# Fitting an antibody to a helical site on a metallopeptidase

How does an antibody cover nonpolar leucines and alanines without stranding the charged arginines and glutamates beside them? That is the problem posed by this largely helical site on a metallopeptidase family protein from a Nocardioidaceae bacterium. All structures and outcomes here are computed, and none has been confirmed by experiment.

Target sequence: MLPGPLSPDARAAGPTSREEFDELVLSLVDRLGGRLEAELADVEFGTEDVPQVPTDWIDEPVPFGSHVRAGNRTPARIVLFRRPIEARTNTRLERAALVNEVLVEHIADLLGRDPAEIDP

Starting antibody Fv: VH: EVKLQESGGGLVQPGGSLKLSCATSGFSFSSSLMYWVRQTPEKRLEWVAYIFEPINVTYYPDTVKGRFTISRDNAKNTLYLQMSRLKSEDTAMYYCARFGYTTLREYWGQGTTVTVSS VL: DIVLTQSPSSLSASLGDTITITCHASQNIGDSLSWYQQKPGNIPKLLIYKASNLLTGVPSRFSGSGSGTGFTLTISSLQPEDIATYYCQQAYTDPPTFGGGTKLEIK

Predicted complex (target, then binder):
Amino acid sequence: MLPGPLSPDARAAGPTSREEFDELVLSLVDRLGGRLEAELADVEFGTEDVPQVPTDWIDEPVPFGSHVRAGNRTPARIVLFRRPIEARTNTRLERAALVNEVLVEHIADLLGRDPAEIDP
Amino acid sequence: EVKLQESGGGLVQPGGSLKLSCATSGFSFSSSLMYWVRQTPEKRLEWVAYIFEPINVTYYPDTVKGRFTISRDNAKNTLYLQMSRLKSEDTAMYYCARFGYTTLREYWGQGTTVTVSS
Amino acid sequence: DIVLTQSPSSLSASLGDTITITCHASQNIGDSLSWYQQKPGNIPKLLIYKASNLLTGVPSRFSGSGSGTGFTLTISSLQPEDIATYYCQQAYTDPPTFGGGTKLEIK
Repeated sequence: MLPGPLSPDARAAGPTSREEFDELVLSLVDRLGGRLEAELADVEFGTEDVPQVPTDWIDEPVPFGSHVRAGNRTPARIVLFRRPIEARTNTRLERAALVNEVLVEHIADLLGRDPAEIDP
Repeated sequence: EVKLQESGGGLVQPGGSLKLSCATSGFSFSSSLMYWVRQTPEKRLEWVAYIFEPINVTYYPDTVKGRFTISRDNAKNTLYLQMSRLKSEDTAMYYCARFGYTTLREYWGQGTTVTVSS
Repeated sequence: DIVLTQSPSSLSASLGDTITITCHASQNIGDSLSWYQQKPGNIPKLLIYKASNLLTGVPSRFSGSGSGTGFTLTISSLQPEDIATYYCQQAYTDPPTFGGGTKLEIK
């Protein structure tokens, strides 16, 4: 298993802003996994600070997350981008709401389902 | 299409109770930040409760804490506001609302009127 | 609770004018202030978030500024459709709170 998705132990003392974000994402992923255990069994979730966007991304919104479909020997992967999410939001409640919206949207697209079906 | 429809308002005497309902469709109800907001006859706006189930958050301002209870029934896509020990200052139009953080789009119902008078 | 004080409470202006509405917060809220527009008979509509960011579809004649405790909504080149009550709103801390509103009328 590759290091990186929701890696909890890269801390000095008490939680940093990044550690708080990762813990929030993990808790929401775990909640959705409890509802969609079979559908998400082979999906990896991760976080990154910033998206890598093409240089011609000038007039498009900065993404909050992305996903890659499964390949021959690679699982599907959903990644959330911390800095865009934190720039949009001020409180933990707001971040949780945005993170959950992004997760549901990408899971829905990955599974070919309506977002309302993902978290009924 | 996102739809929200409030019901259950009416006239009550001080100290009375009402339960408001908000029927919803067109979005993922269980994953949404849902709230009740009221607008008084003087046009003042006040958030009176919100709920976000994914992290088990409910909130009430001090003006209604202990008297109002927000709840939801995800199977019915319905949000509730139980109001007790109503006071004249609770007289308002009550809206349910959903805020989408990816789009910054707010959806509000048309409201249901609560009048508390002796 | 954070109290938001709007000024003025009402305002009458001519088409084409530029007007300014202020919102004062009872404590430092950084840039965590939104502006809402409520046209007569309608529900409130978000115009500006985080003090100065216009939502998509809001005309560029609307602008917001400020941070800390003092915030300003400016509407230039007033149009007839700008008749509304304008509210500031903070979401810096719970509970979120609104200003008392500013009713704008056009002569």

HC and LC mark the antibody's heavy and light chains, each numbered sequentially; unmarked residues belong to the target. Each mutant is made from, and compared with, the parent sequence, meaning the best design so far.

## HC Y101T

HC Tyr101, in CDR-H3, lies against Glu94, Ala97 and Leu98, while its backbone hydrogen-bonds to Arg88 and Glu101. If we swap in threonine, does the predicted hold change?

Yes, it loosens. Threonine still reaches Ala97 and Leu98 and hydrogen-bonds to Glu101, but backbone bonds to Glu101 disappear here and at HC Thr102. A new salt bridge from HC Arg98 to Glu101 apparently cannot make up for the missing ring.

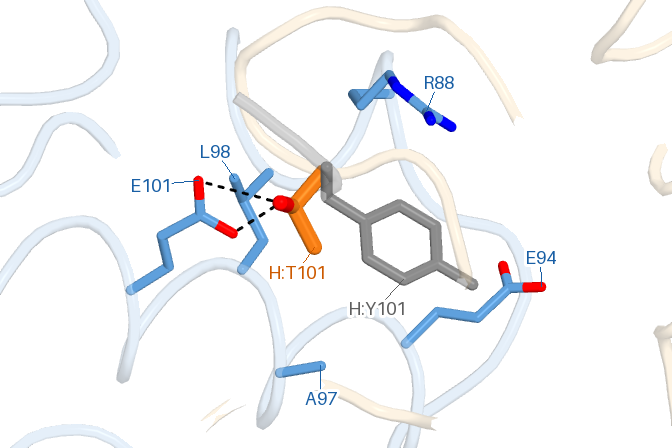
HC Y101T beside Arg88, Glu94, Ala97, Leu98 and Glu101, with the old side chain gray, the new one orange and target residues blue. In every panel, a dashed line is a polar contact in that particular model; the discussion ignores those that don't recur across predictions.

## HC F52I

HC Phe52, in CDR-H2, covers Leu93, Ala96 and Ala97. Does isoleucine improve the predicted affinity?

No, it drops sharply, and the antibody cannot be placed reliably. Isoleucine is also nonpolar, so the patch probably needs the ring's breadth or flatness.

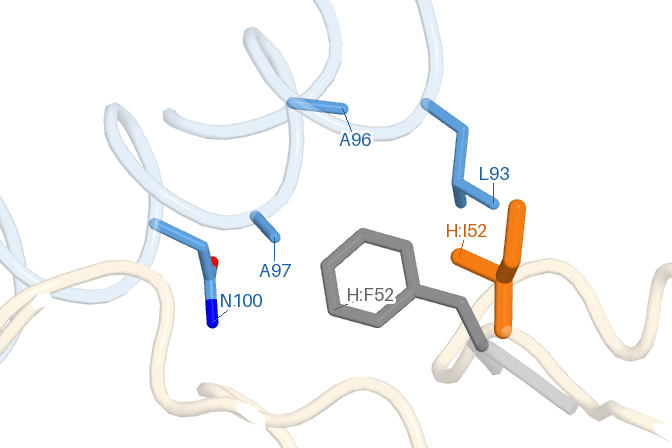
HC F52I laid onto the parent's pose, near Leu93, Ala96, Ala97 and Asn100.

## HC F99G

HC Phe99, in CDR-H3, only grazes Glu101. Does glycine leave the target more firmly bound in the model?

No, far less firmly, with no dependable pose. So slight a contact cannot explain this; the ring may instead support the loop's shape.

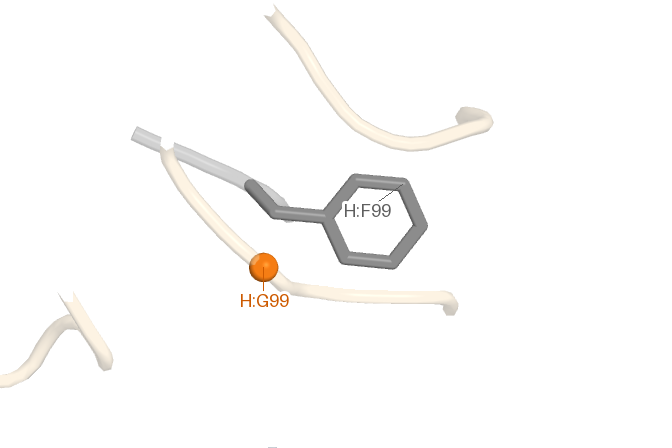
HC F99G, with no target residue close enough to draw.

## HC Y101S

Serine replaces the HC tyrosine that spans Glu94, Ala97 and Leu98. True or false: the mutant is predicted to bind less well than the parent sequence.

True. Serine hydrogen-bonds to Glu101 but gives up the ring's packing and the backbone bonds. HC Phe99 now meets Glu94 and Ala97, yet this seems too little to replace the lost cover.

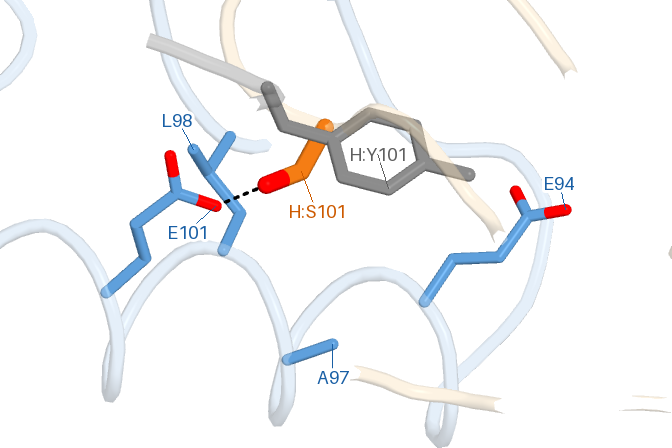
HC Y101S beside Glu94, Ala97, Leu98 and Glu101.

## HC I55L

HC Ile55, in CDR-H2, rests on Ala96. If we introduce leucine, should we expect improvement?

Yes, predicted binding improves, and this mutant becomes the parent sequence. Leucine keeps Ala96 and adds Leu24, probably because branching farther from the backbone extends its nonpolar reach. Meanwhile, HC Ser28 moves its hydrogen bond from the backbone of Asp119 to that of Ile118.

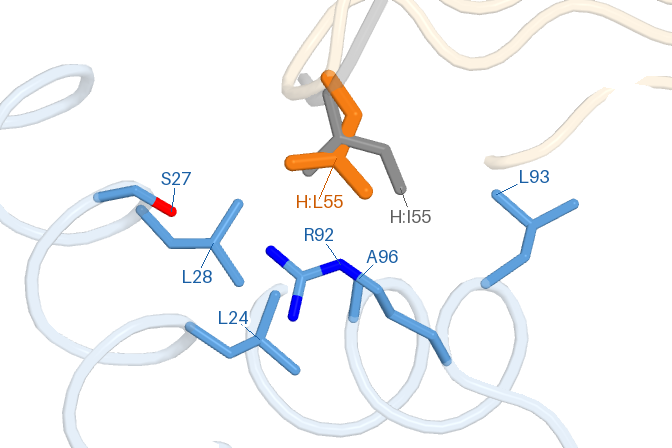
HC I55L among Leu24, Ser27, Leu28, Arg92, Leu93 and Ala96.

## HC S28T

HC Ser28, in CDR-H1, now hydrogen-bonds to the Ile118 backbone. Does threonine alter the modelled grip?

Yes, it weakens greatly, and the pose shifts. Threonine merely brushes Pro115, Ala116 and Asp119; the Ile118 bond is gone, as is the bond from HC Ser30 to Asp119. The extra methyl may keep the hydroxyl from lining up.

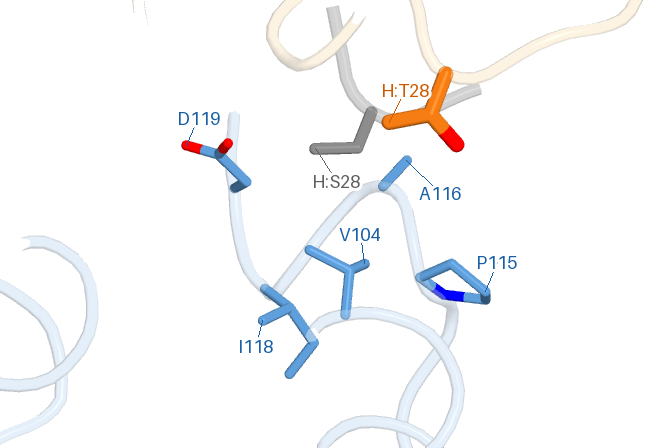
HC S28T near Val104, Pro115, Ala116, Ile118 and Asp119.

## HC F99L

HC Phe99 has only its faint contact with Glu101. Would leucine raise the computed affinity?

No, it falls steeply. Leucine also just skims Glu101, but the antibody shifts, gaining packing on Arg88 and Glu105 while losing hydrogen bonds to Ile118 and Arg88. Together with the glycine result, this suggests that the ring helps position its neighbors.

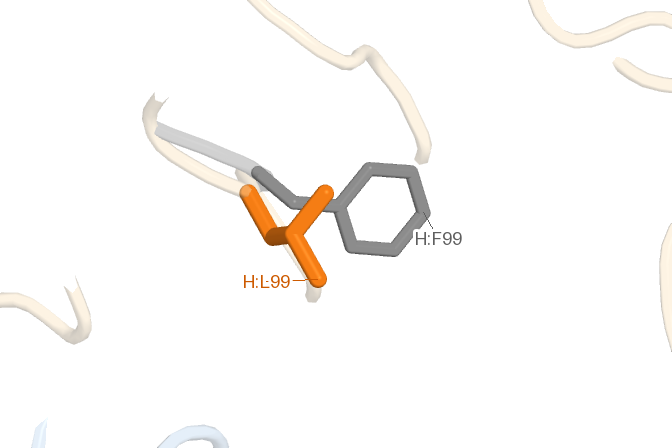
HC F99L, with no target residue near enough to show.

## LC A91L

LC Ala91, in CDR-L3, lightly touches Asn90, Thr91 and Glu94. Is the target predicted to be held more firmly with leucine?

Yes, more firmly, and the substitution joins HC I55L in the parent sequence. Leucine makes only glancing contact with Thr91 and Glu94, so the contacts do not explain the gain. It might fill space within the antibody.

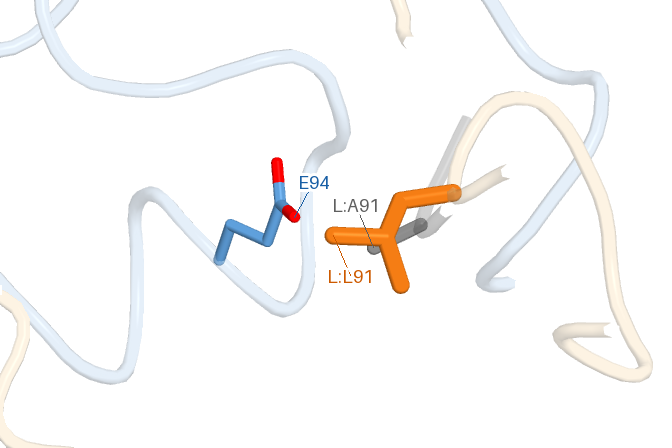
LC A91L near Glu94.

## HC S28T with LC Leu91 present

In the current parent sequence, HC Ser28 sits against Val104 and bonds to the Ile118 backbone. True or false: threonine lowers predicted binding in this setting.

True, though less severely than before. Both contacts vanish, HC Ser30 loses its bonds to Arg31 and Asp119, and HC Glu53 loses a salt bridge to Arg31. Despite gains elsewhere, including a bond from HC Tyr101 to Glu94, the branched side chain again seems to fit poorly.

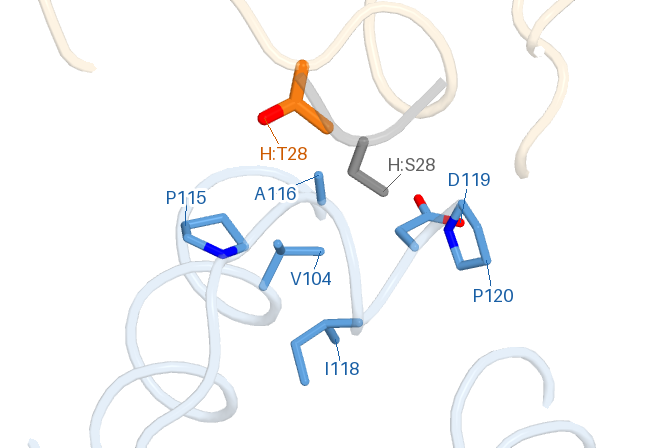
HC S28T near Val104, Pro115, Ala116, Ile118, Asp119 and Pro120.

## HC Y101N

HC Tyr101 packs against Glu94, Ala97 and Leu98, with backbone bonds to Arg88 and Glu101. Should we expect asparagine to do better?

No, expect a large decline. Asparagine touches and hydrogen-bonds to Glu101, but the pose moves and CDR-H1 loses bonds to Arg31, Ile118 and Asp119. As with threonine and serine, a polar bond apparently cannot replace the broad ring.

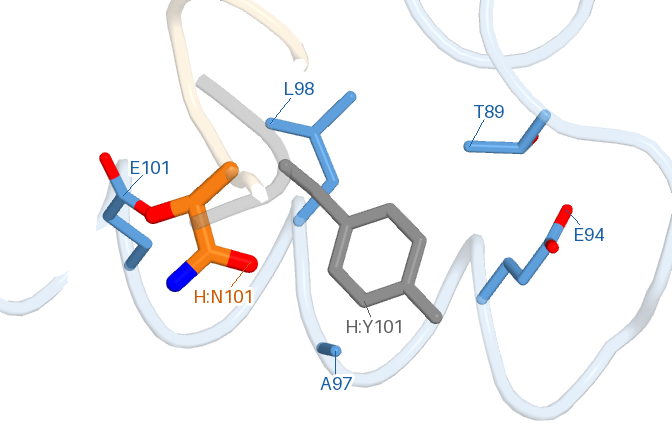
HC Y101N beside Thr89, Glu94, Ala97, Leu98 and Glu101.

## HC F52S

The ring of HC Phe52 lies across Leu93, Ala96 and Ala97. With serine there, does the antibody hold on any differently in the model?

Yes, far more weakly, and no trustworthy pose emerges. So small a side chain would probably leave this nonpolar patch uncovered.

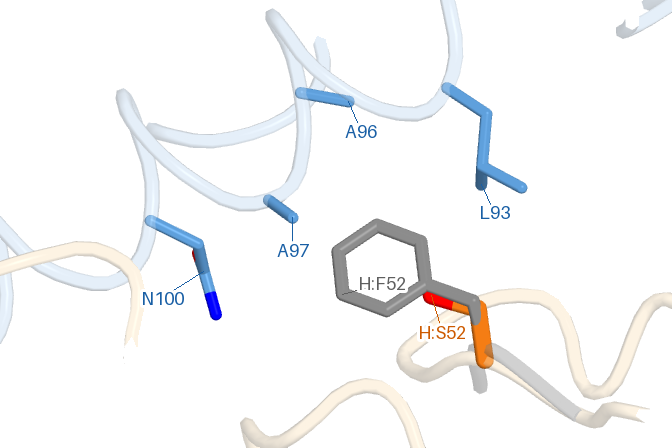
HC F52S overlaid on the parent's pose, near Leu93, Ala96, Ala97 and Asn100.

## HC F52N

Asparagine puts an amide where HC Phe52 meets Leu93, Ala96 and Ala97. Does predicted affinity rise?

No, it falls sharply, again without a reliable placement. These side chains offer an amide no hydrogen-bond partner. Since isoleucine also fares badly, shape probably matters alongside nonpolar character.

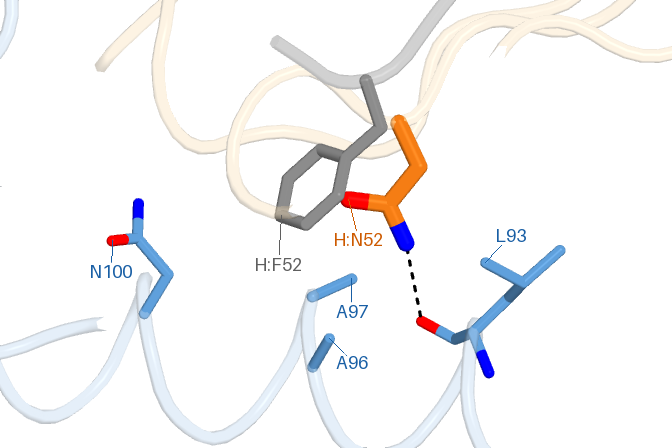
HC F52N near Leu93, Ala96, Ala97 and Asn100.

## HC L33N

HC Leu33, in CDR-H1, leans on Leu93. Does asparagine make the modelled complex firmer?

No, much less firm, and its arrangement is uncertain. Asparagine is close to leucine in size, so the likely cost is pressing a polar group against hydrocarbon.

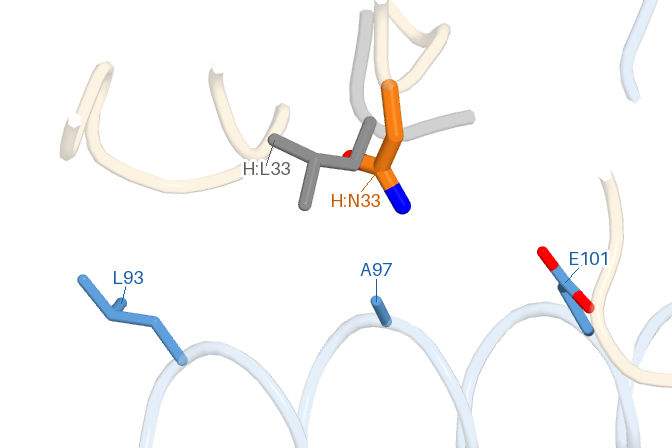
HC L33N near Leu93, Ala97 and Glu101.

## HC G100E

HC Gly100, in CDR-H3, scarcely meets Glu101. True or false: with glutamate here, predicted binding falls below that of the parent sequence.

False; it improves, and the substitution is carried forward. The new glutamate hardly contacts Glu101 either, but framework residue LC Tyr49 gains a hydrogen bond to the Arg88 backbone. The benefit may be indirect, perhaps because replacing flexible glycine steadies the loop.

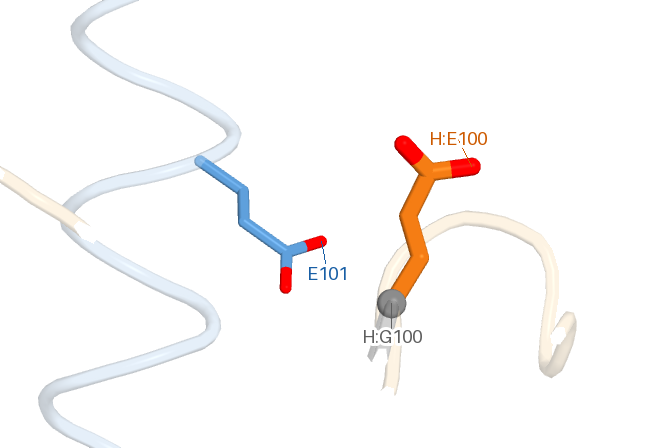
HC G100E near Glu101.

## HC E53D

HC Glu53, in CDR-H2, now forms a salt bridge with Arg35. Should we expect improvement from the shorter aspartate?

No, expect no meaningful change, so the parent sequence keeps glutamate. Aspartate loses the bridge and only brushes Arg31, while HC Leu55 gains packing on Leu93 and LC Ser32 loses packing on Asn90. The bridge may contribute little, or these changes may offset one another.

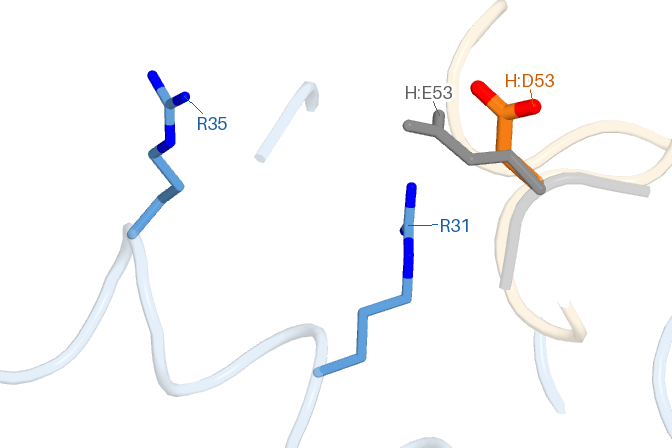
HC E53D near Arg31 and Arg35.

## What this target wants

The best design combines HC I55L, LC A91L and HC G100E. It is predicted to bind far better than the starting antibody, with a confidently modelled interface.

Final sequence: VH: EVKLQESGGGLVQPGGSLKLSCATSGFSFSSSLMYWVRQTPEKRLEWVAYIFEPLNVTYYPDTVKGRFTISRDNAKNTLYLQMSRLKSEDTAMYYCARFEYTTLREYWGQGTTVTVSS VL: DIVLTQSPSSLSASLGDTITITCHASQNIGDSLSWYQQKPGNIPKLLIYKASNLLTGVPSRFSGSGSGTGFTLTISSLQPEDIATYYCQQLYTDPPTFGGGTKLEIK

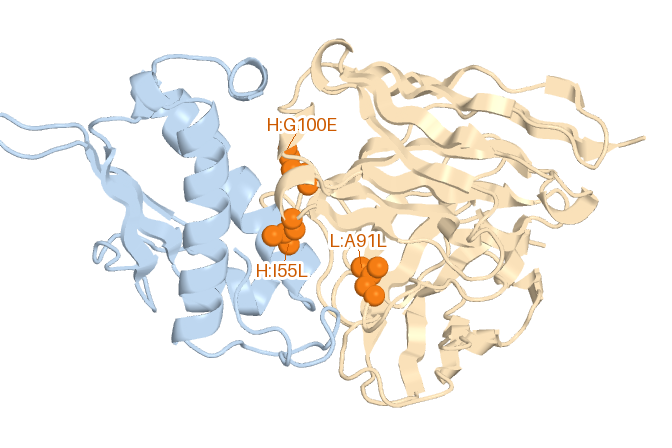
The whole final complex, with the target pale blue, the antibody pale orange and side chains that differ from the start as orange spheres.

The predictions favor broad, nonpolar cover for the helix running through Leu93, Ala96, Ala97 and Leu98. HC Phe52 and HC Tyr101 supply aromatic rings, HC Leu33 adds hydrocarbon contact, and HC Leu55 extends the patch to Leu24.

Around that core, they favor well-placed hydrogen bonds, with a small serine at HC 28 for the Ile118 backbone. HC Ser30 bonds to Asp119, HC Thr102 to Glu101 and Glu105, and LC Ser32 and LC Lys50 to Asn90, although these antibody positions are not varied here. HC 53 accepts either acidic residue.

Positions with little target contact matter too: the predictions prefer phenylalanine at HC 99, glutamate over glycine at HC 100, and leucine over alanine at LC 91. They argue against smaller side chains at HC 52, HC 99 and HC 101, a polar amide at HC 33, and threonine's extra branch at HC 28.